Varying a minibinder against a Streptococcus ferus thioesterase superfamily protein

The surface this binder covers is made up of the target's N-terminal tip, the strand that follows it, and parts of a nearby strand and helix. The target is a thioesterase superfamily protein from Streptococcus ferus, and the binder is a helical protein of 94 residues. All structures and effects on binding described here are computed, not measured in a laboratory.

Target sequence: MILFSKPFKALPQHSARSQGSGGLDVLATPSLVAFMENVAYDFLEKQLDAGQTSVGVSLDLEHLAPTKIGRTIKVNLLEHSQEGRKNHFSLEAFDGDKRIGKALHTRVCVDHQRFLEQLN

Starting binder: SLEKILDELKKELEKIEEKYRGKDDAEKAFEDLKKVFDKYLEKLKGYPKARAYLKINADINLESFKDGILDLEEFVEFMKDLINSLIEYYKKQQ

In silico complex, binder last:
């Protein structure tokens, strides 16, 4: 079952060339990471109480196929589980019917004011 | 039944797609889409998990339509896929 899904447009700023992560004008791996993290973040943020948020701990992506700039990417959240403040996610990304990525992602729920204060 | 309500929602989305096909009326289409989702969220009050699922996915994807990430045809297909996923989930629970 797809728990949550968002589309993302692969814009010129998301290319490997623009990101400095490669020499081609194709969707950069770090841009796909950002899209997939955003899906997990948005899903969790909509369920958290005021004053809470989540921070990313890890994201393990397999970038399975290249994508042209201008394409719309569909990112699906497939699984979500909770272990205390840790939240684990399984995601997939598609360009049309072609799977272009799969990822495991972990986020930690935090009090956002206390978290920011601890950076000082 | 839950499936009947969700099938009706899919048909209402198809009607909006047809109503605005080939027209440059995205703002009016957005308002019609919002009204349809509000109506079916009300009909789903007896199915709180299905209602929560529809609400979170409709809210974010209506923003995607408003922001031009999805055109109307893409939005309707995207939401129908999510609704079908929900229908299949509940069929497997029976």
């Amino acid at each position: 079952m797809i728990l949550f899904s968002k589309p993302f447009k692969a814009l010129p700023q998301h290319s490997a060339r623009s990101q400095g992560s490669g020499g081609l004008d194709v969707l950069a791996t770090p841009s796909l990471v950002a899209f997939m993290e955003n899906v997990a973040y948005d899903f969790l943020e909509k369920q958290l109480d005021a004053g809470q948020t989540s921070v990313g701990v890890s994201l393990d992506l397999e970038h399975l196929a290249p994508t042209k700039i201008g394409r719309t990417i569909k990112v699906n959240l497939l699984e979500h589980s909770q272990e205390g403040r840790k939240n684990h996610f399984s995601l997939e990304a598609f360009d049309g019917d072609k799977r272009i990525g799969k990822a495991l992602h972990t986020r930690v729920c935090v009090d956002h004011q206390r978290f920011l204060e601890q950076l000082n | 039944s839950l499936e009947k309500i969700l099938d009706e929602l899919k048909k209402e989305l198809e009607k909006i797609e047809e109503k605005y096909r080939g027209k440059d009326d995205a703002e009016k289409a957005f308002e019609d889409l919002k009204k349809v989702f509000d109506k079916y969220l009300e009909k789903l009050k007896g199915y709180p998990k299905a209602r929560a699922y529809l609400k979170i996915n409709a809210d974010i994807n209506l923003e995607s339509f408003k922001d031009g990430i999805l055109d109307l045809e893409e939005f309707v297909e995207f939401m129908k896929d999510l609704i079908n996923s929900l229908i299949e989930y509940y069929k497997k629970q029976q």

The binder meets the target with helix 3, helix 4 and the loop between them. Each variant is compared with the parent sequence, meaning the best design up to that point. Mutations always refer to the binder.

1. What does N57D+I69F+L70V+L86I do? N57, in helix 3, hydrogen bonds to the backbone of target L3 and S5 and rests against target F4. In the loop, I69 touches target P7 and F8, and L70 touches P7, while L86 in helix 4 only grazes target M1. Predicted affinity decreases sharply, and the starting design remains the parent. The variant cannot be placed reliably on the target, so its contacts are unknown. Aspartate lacks the amide hydrogens that asparagine can donate to a backbone, which makes N57D a suspect, but any of the four mutations could contribute.

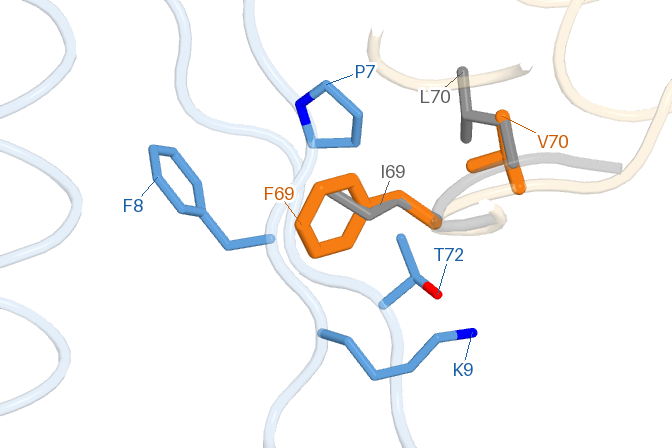
I69F and L70V, laid onto the starting design's pose near target P7, F8, K9 and T72, with old side chains in gray, new ones in orange and target residues in blue. Here and below, any dashes link polar atoms that lie close in one sampled model; the text follows the consensus of the predictions, so the two can differ.

2. How does F75A fare? F75 belongs to helix 4 and makes no consistent contact with the target. The mutation is predicted to improve binding, and it enters the parent sequence. A75 does not engage the target either, and binder N61 loses its hydrogen bond to the backbone of target S5. The contacts do not explain the gain, though removing a large ring might let the binder's helices settle differently.

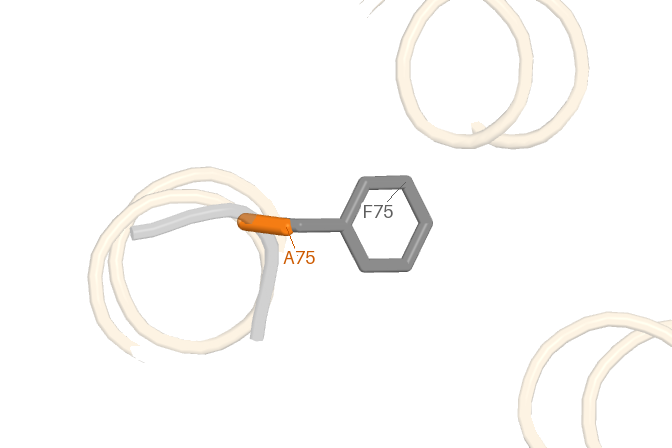
F75A, with no target residue close enough to be drawn.

3. What happens with S64A? S64, in helix 3, lies against target P7. The variant is predicted to bind worse and is set aside. A64 still touches P7, while binder I56 loses contact with target K46. Alanine generally suits both a helix and a proline neighbor, so the local chemistry offers no clear reason for the decline.

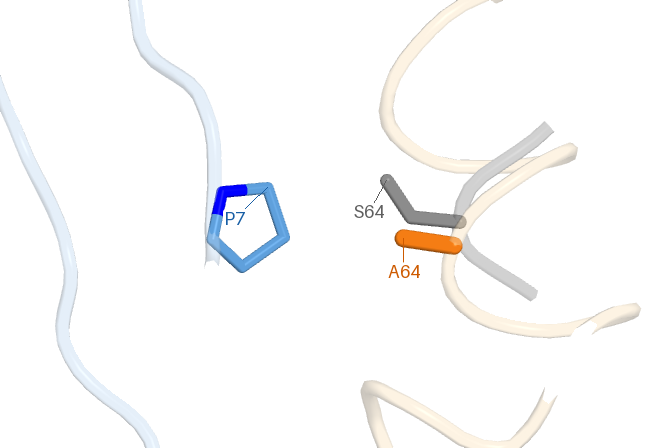
S64A beside target P7.

4. What is the effect of D81W? D81, in helix 4, forms a salt bridge with target K74. This mutation is computed to be strongly unfavorable, so D81 stays. No trustworthy arrangement of the complex emerges. Tryptophan removes the negative charge that paired with the lysine and adds a bulky ring, and either change could plausibly disrupt this part of the interface.

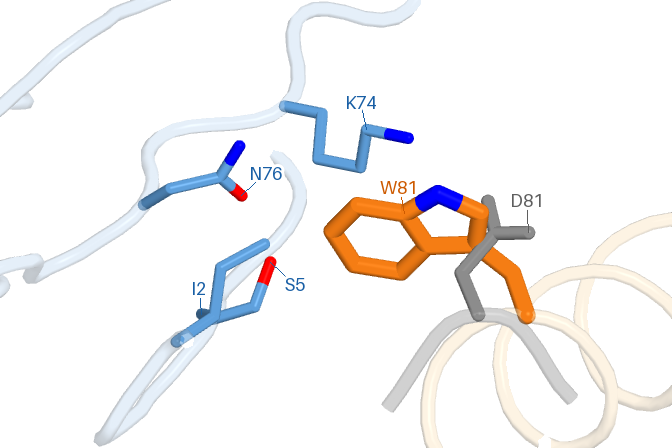
D81W with target I2, S5, K74 and N76.

5. How does the loop respond to L70M? L70 sits against the ring of target P7. Predicted affinity decreases, and the parent sequence is unchanged. M70 keeps the P7 contact but finds no new partner. A longer, more flexible side chain may cost more to hold in place while offering nothing in return.

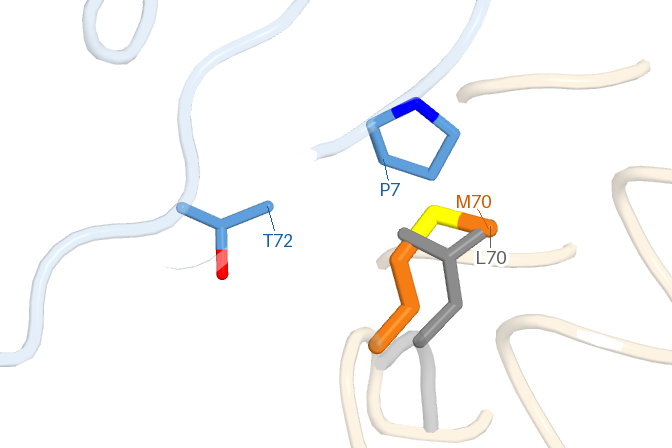
L70M near target P7 and T72.

6. And what about L70G? This removes the same leucine, the one resting on target P7, and leaves no side chain. It is predicted to impair binding and is dropped. G70 loses P7 and only brushes target K9 and T72, while binder E74 gains a hydrogen bond to T72. That bond apparently does not make up for the lost packing, or for the extra freedom glycine gives a loop.

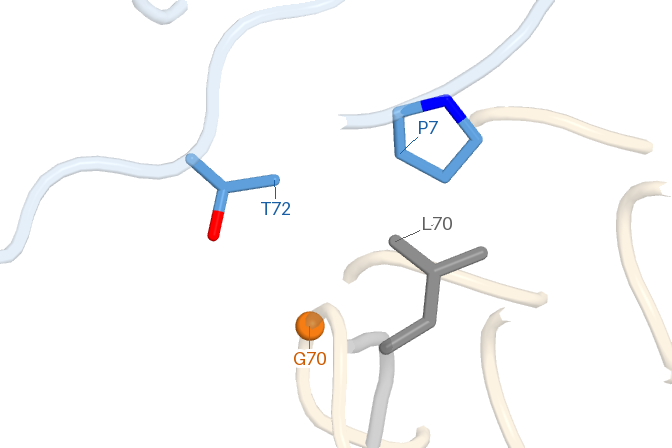
L70G with target P7 and T72.

7. What comes of Y89L? Y89, late in helix 4, lies against target M1. The change is predicted to weaken binding, so the tyrosine is retained. L89 still reaches M1. A broad aromatic face probably covers the flexible methionine better than a smaller, branched side chain does, even though both count as touching it.

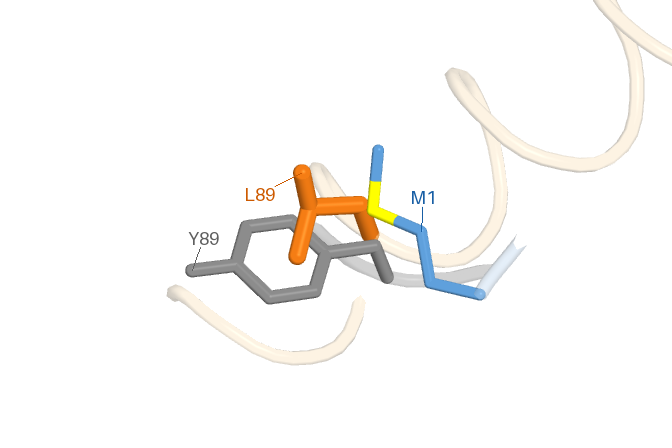
Y89L beside target M1.

8. How does S85I affect the complex? S85, in helix 4, touches target I2 and hydrogen bonds to its backbone. The variant is predicted to bind worse and is not kept. I85 still touches I2, but it has no hydroxyl with which to make the bond. Binder D81 also loses its salt bridge to target K74, and binder L82 loses contact with I2. The larger side chain seems to disturb the seating of helix 4 at a spot suited to something small and polar.

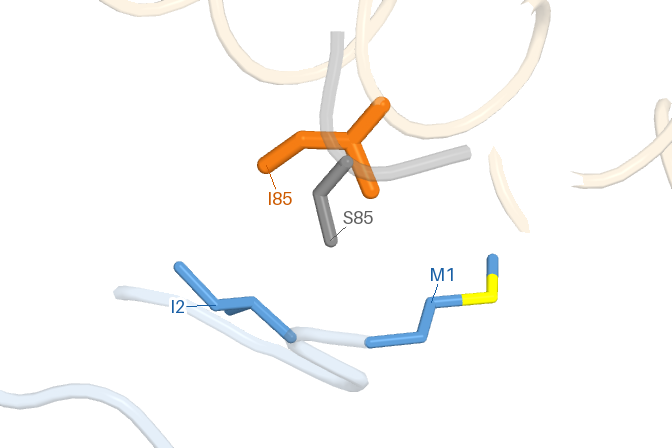
S85I with target M1 and I2.

9. What does I56F change? I56, in helix 3, fits against target F4, F43 and the side chain of K46. The mutation is computed to be unfavorable, leaving the parent as it is. F56 touches the same residues. An aromatic ring might seem a natural partner for phenylalanines, but this patch may have room only for a more compact aliphatic group.

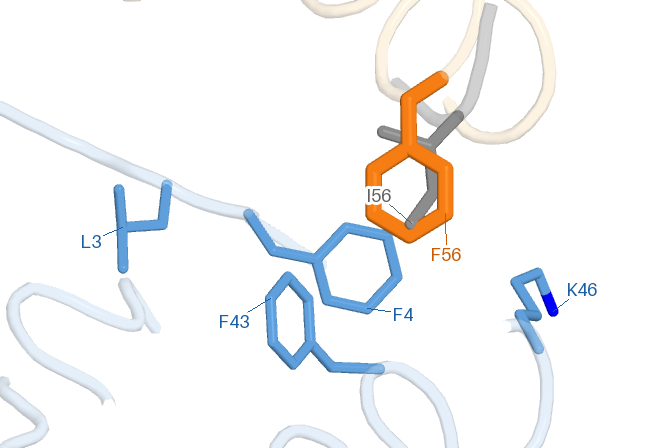
I56F among target L3, F4, F43 and K46.

10. What follows from I60T? I60, one turn further along helix 3, touches target F4 and K6. Predicted affinity increases, and T60 is carried forward. It keeps the same partners, so the contacts alone do not account for the result. Threonine branches like isoleucine but is smaller and partly polar, which may suit a position lying between an aromatic ring and a charged lysine.

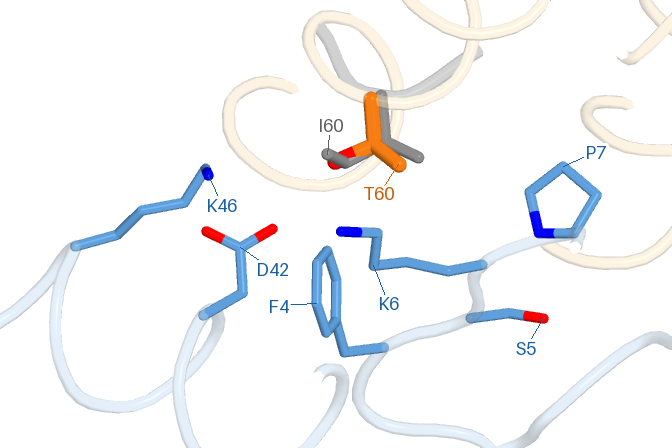
I60T with target F4, S5, K6, P7, D42 and K46.

11. How does L82F play out? L82, in helix 4, contacts target I2 and S5. The mutation is predicted to strengthen binding and joins F75A and I60T in the parent sequence. F82 touches I2 but not S5. Nearby, binder S85 gains packing against I2 and binder L86 against target M1. In exchange, binder Y53 loses its contact and backbone hydrogen bond with I2, and binder F78 leaves S5. The ring appears to shift the fit so that helix 4 holds the target's hydrophobic tip more closely.

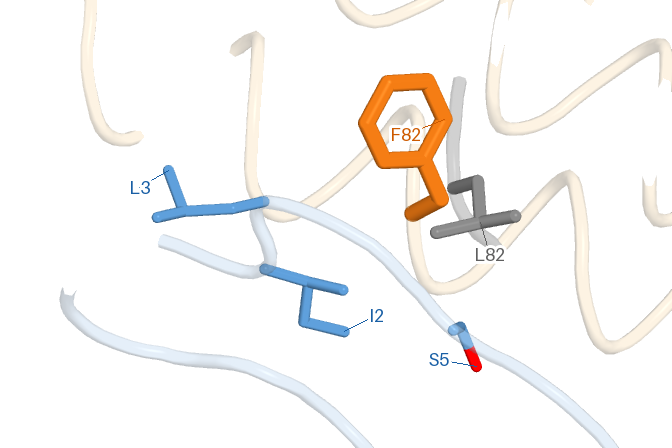
L82F near target I2, L3 and S5.

12. What is the result of Y53L+L70M+F82L+S85L? Y53, in helix 3, spans target M1, L3 and F43, and L70 touches target P7. F82 rests on target I2, while S85 touches M1 and I2 and hydrogen bonds to the I2 backbone. The variant is predicted to bind far worse and is discarded. L53 reaches only L3, M70 stays on P7, and L82 and L85 both touch I2, with the hydrogen bond gone. Binder F78 regains target S5. A looser hold on the N-terminal tip is a likely cause. L70M was also unfavorable alone, and F82L undoes a predicted gain, so the blame cannot be placed on one mutation.

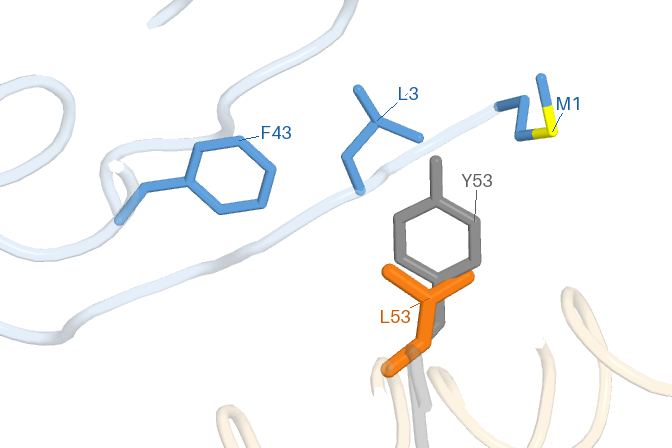
Y53L with target M1, L3 and F43.

13. Where does Y53L+N57Q+F78H+F82L lead? Y53 covers target M1, L3 and F43, and N57 touches target F4 while bonding to the backbone of L3 and S5. In helix 4, F78 lies against target P7 and K74, and F82 against I2. Predicted affinity decreases steeply, and the parent stands. L53 keeps L3 and F43 but loses M1, as does binder L86. Q57 touches F4 and S5 and keeps the backbone bond to S5, but not the one to L3. H78 gives up P7, stays on K74 and hydrogen bonds to S5, while L82 remains on I2. Binder T60 gains a hydrogen bond to target K46, and binder I56 reaches target Q47. These additions seem a poor trade for the losses at M1, L3 and P7, though the mutations cannot be judged separately.

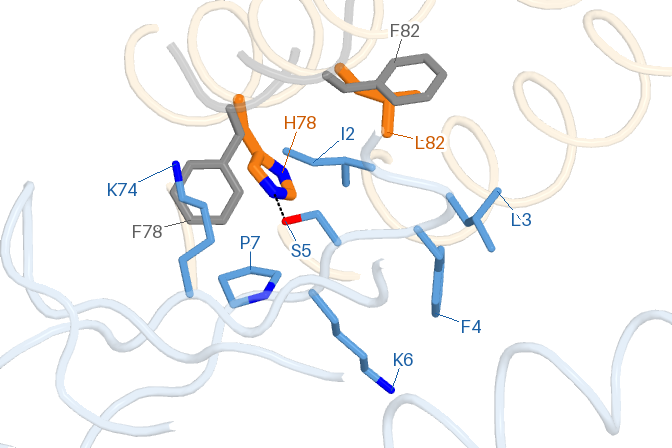
F78H and F82L with the target stretch from I2 to P7 and target K74.

14. What does S64A do now that the parent carries I60T and L82F? S64 still sits against target P7. This time predicted affinity is essentially unchanged, and the serine stays. A64 again keeps the P7 contact. The earlier penalty may therefore depend on the surrounding sequence, and alanine offers no predicted advantage in either setting.

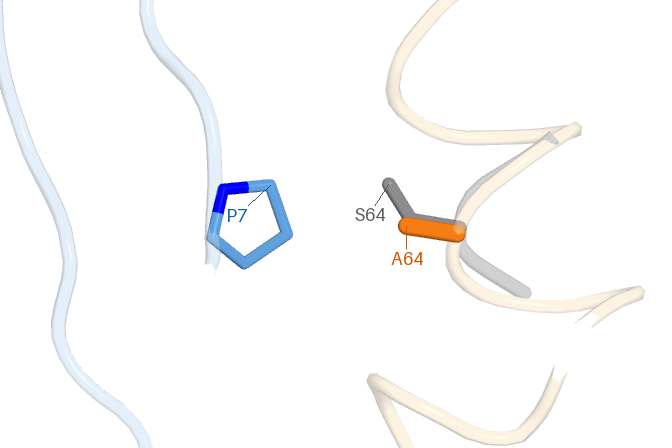
S64A next to target P7 in the updated parent sequence.

15. How does Y53E turn out? The tyrosine lies across target M1, L3 and F43. The mutation is predicted to impair binding severely and is rejected. E53 touches only M1, and binder F78 picks up contacts with target S5 and K6. Glutamate probably fails here because it uncovers L3 and F43 and brings a negative charge to a hydrophobic patch.

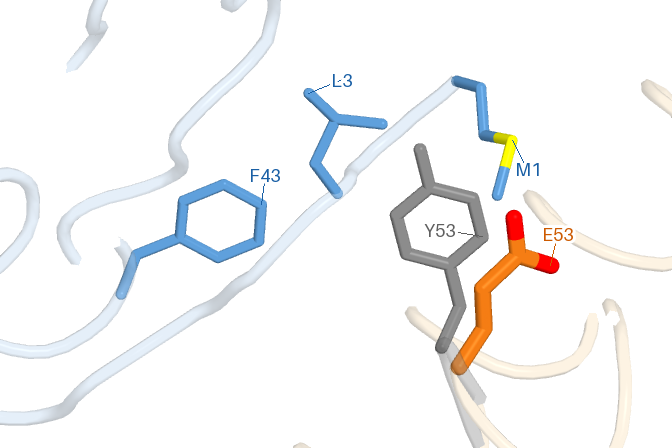
Y53E near target M1, L3 and F43.

16. What do the mutations D7N+A26P+I56L+L70T do together? Binder D7 in helix 1 and A26 in helix 2 have no lasting contact with the target. I56 touches target F4, F43 and K46, and L70 touches target P7. The combination is computed to be favorable, and all four pass into the parent sequence. N7 and P26 still do not engage the target, while L56 and T70 keep their predecessors' partners. Binder I69 now makes a backbone hydrogen bond to target K9, and binder E74 both touches and hydrogen bonds to target T72. Threonine may let the loop sit closer while preserving the P7 contact that glycine lost, but no variant isolates its contribution.

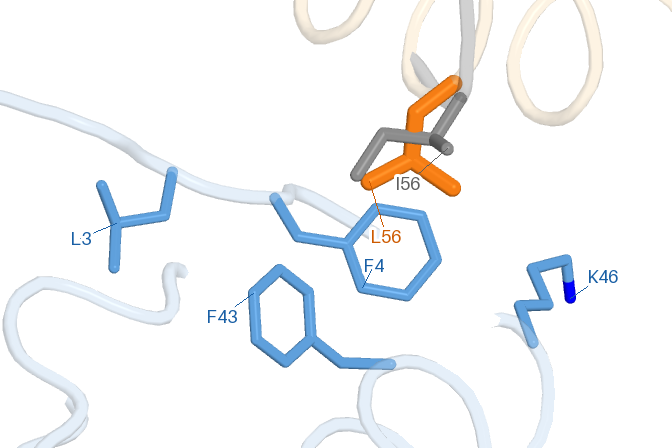
I56L among target L3, F4, F43 and K46.

17. What effect does Y53H have? In the current parent, Y53 touches target M1 and L3. The variant is predicted to bind worse, so Y53 remains. H53 keeps M1 but loses L3, and binder S85 and L86 both lose contact with M1. Histidine's smaller, more polar ring likely covers this hydrophobic surface less well than tyrosine.

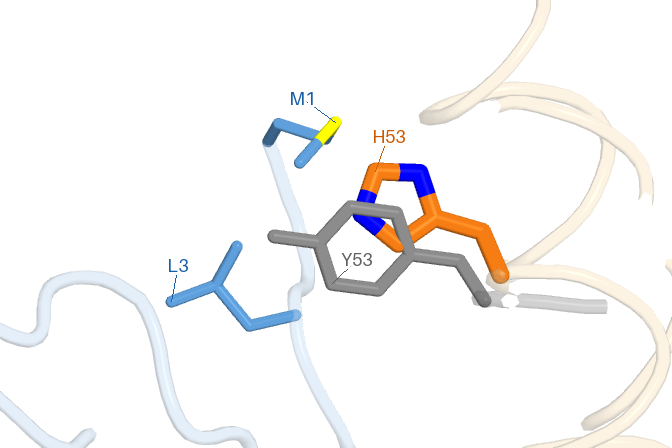
Y53H with target M1 and L3.

The best design overall is variant 16, which differs from the start by D7N+A26P+I56L+I60T+L70T+F75A+L82F. It is predicted to bind far better than the starting design, and its interface is modelled with confidence.

Final binder: SLEKILNELKKELEKIEEKYRGKDDPEKAFEDLKKVFDKYLEKLKGYPKARAYLKLNADTNLESFKDGITDLEEAVEFMKDFINSLIEYYKKQQ

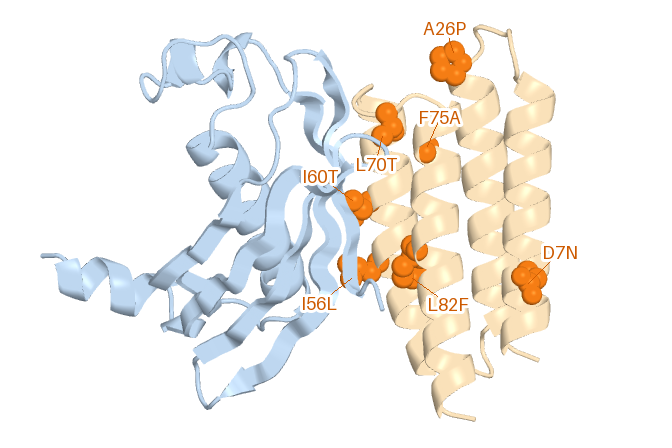
The final complex, with the target in pale blue, the binder in pale orange and the side chains that differ from the start as orange spheres.

The predictions favor a binder that covers the target's hydrophobic N-terminal tip with aromatic side chains: Y53 over M1 and L3, F82 against I2, and Y89 against M1, with help from L86. Among these they favor polar side chains that bond to the target's backbone, namely N57 for L3 and S5 and a small S85 for I2. The case for N57 rests on its contacts and on variants with several mutations.

Around target F4, the predictions favor an aliphatic residue at binder position 56, which also reaches F43 and K46, and threonine over isoleucine at 60. Target P7 is enclosed by binder S64, I69, T70 and F78. Target K74 pairs with the acidic binder D81, and target T72 with binder E74. Binder E77 lies near the like-charged target D97, a possible liability that no variant tests.

The changes to avoid, according to the predictions, are a charged or smaller residue at binder position 53, phenylalanine at 56, methionine or glycine at 70, tryptophan at 81, a bulky hydrophobic residue at 85 and leucine at 89. Keeping the same partners does not guarantee the same predicted affinity, so the size and shape of each side chain deserve as much attention as what it touches.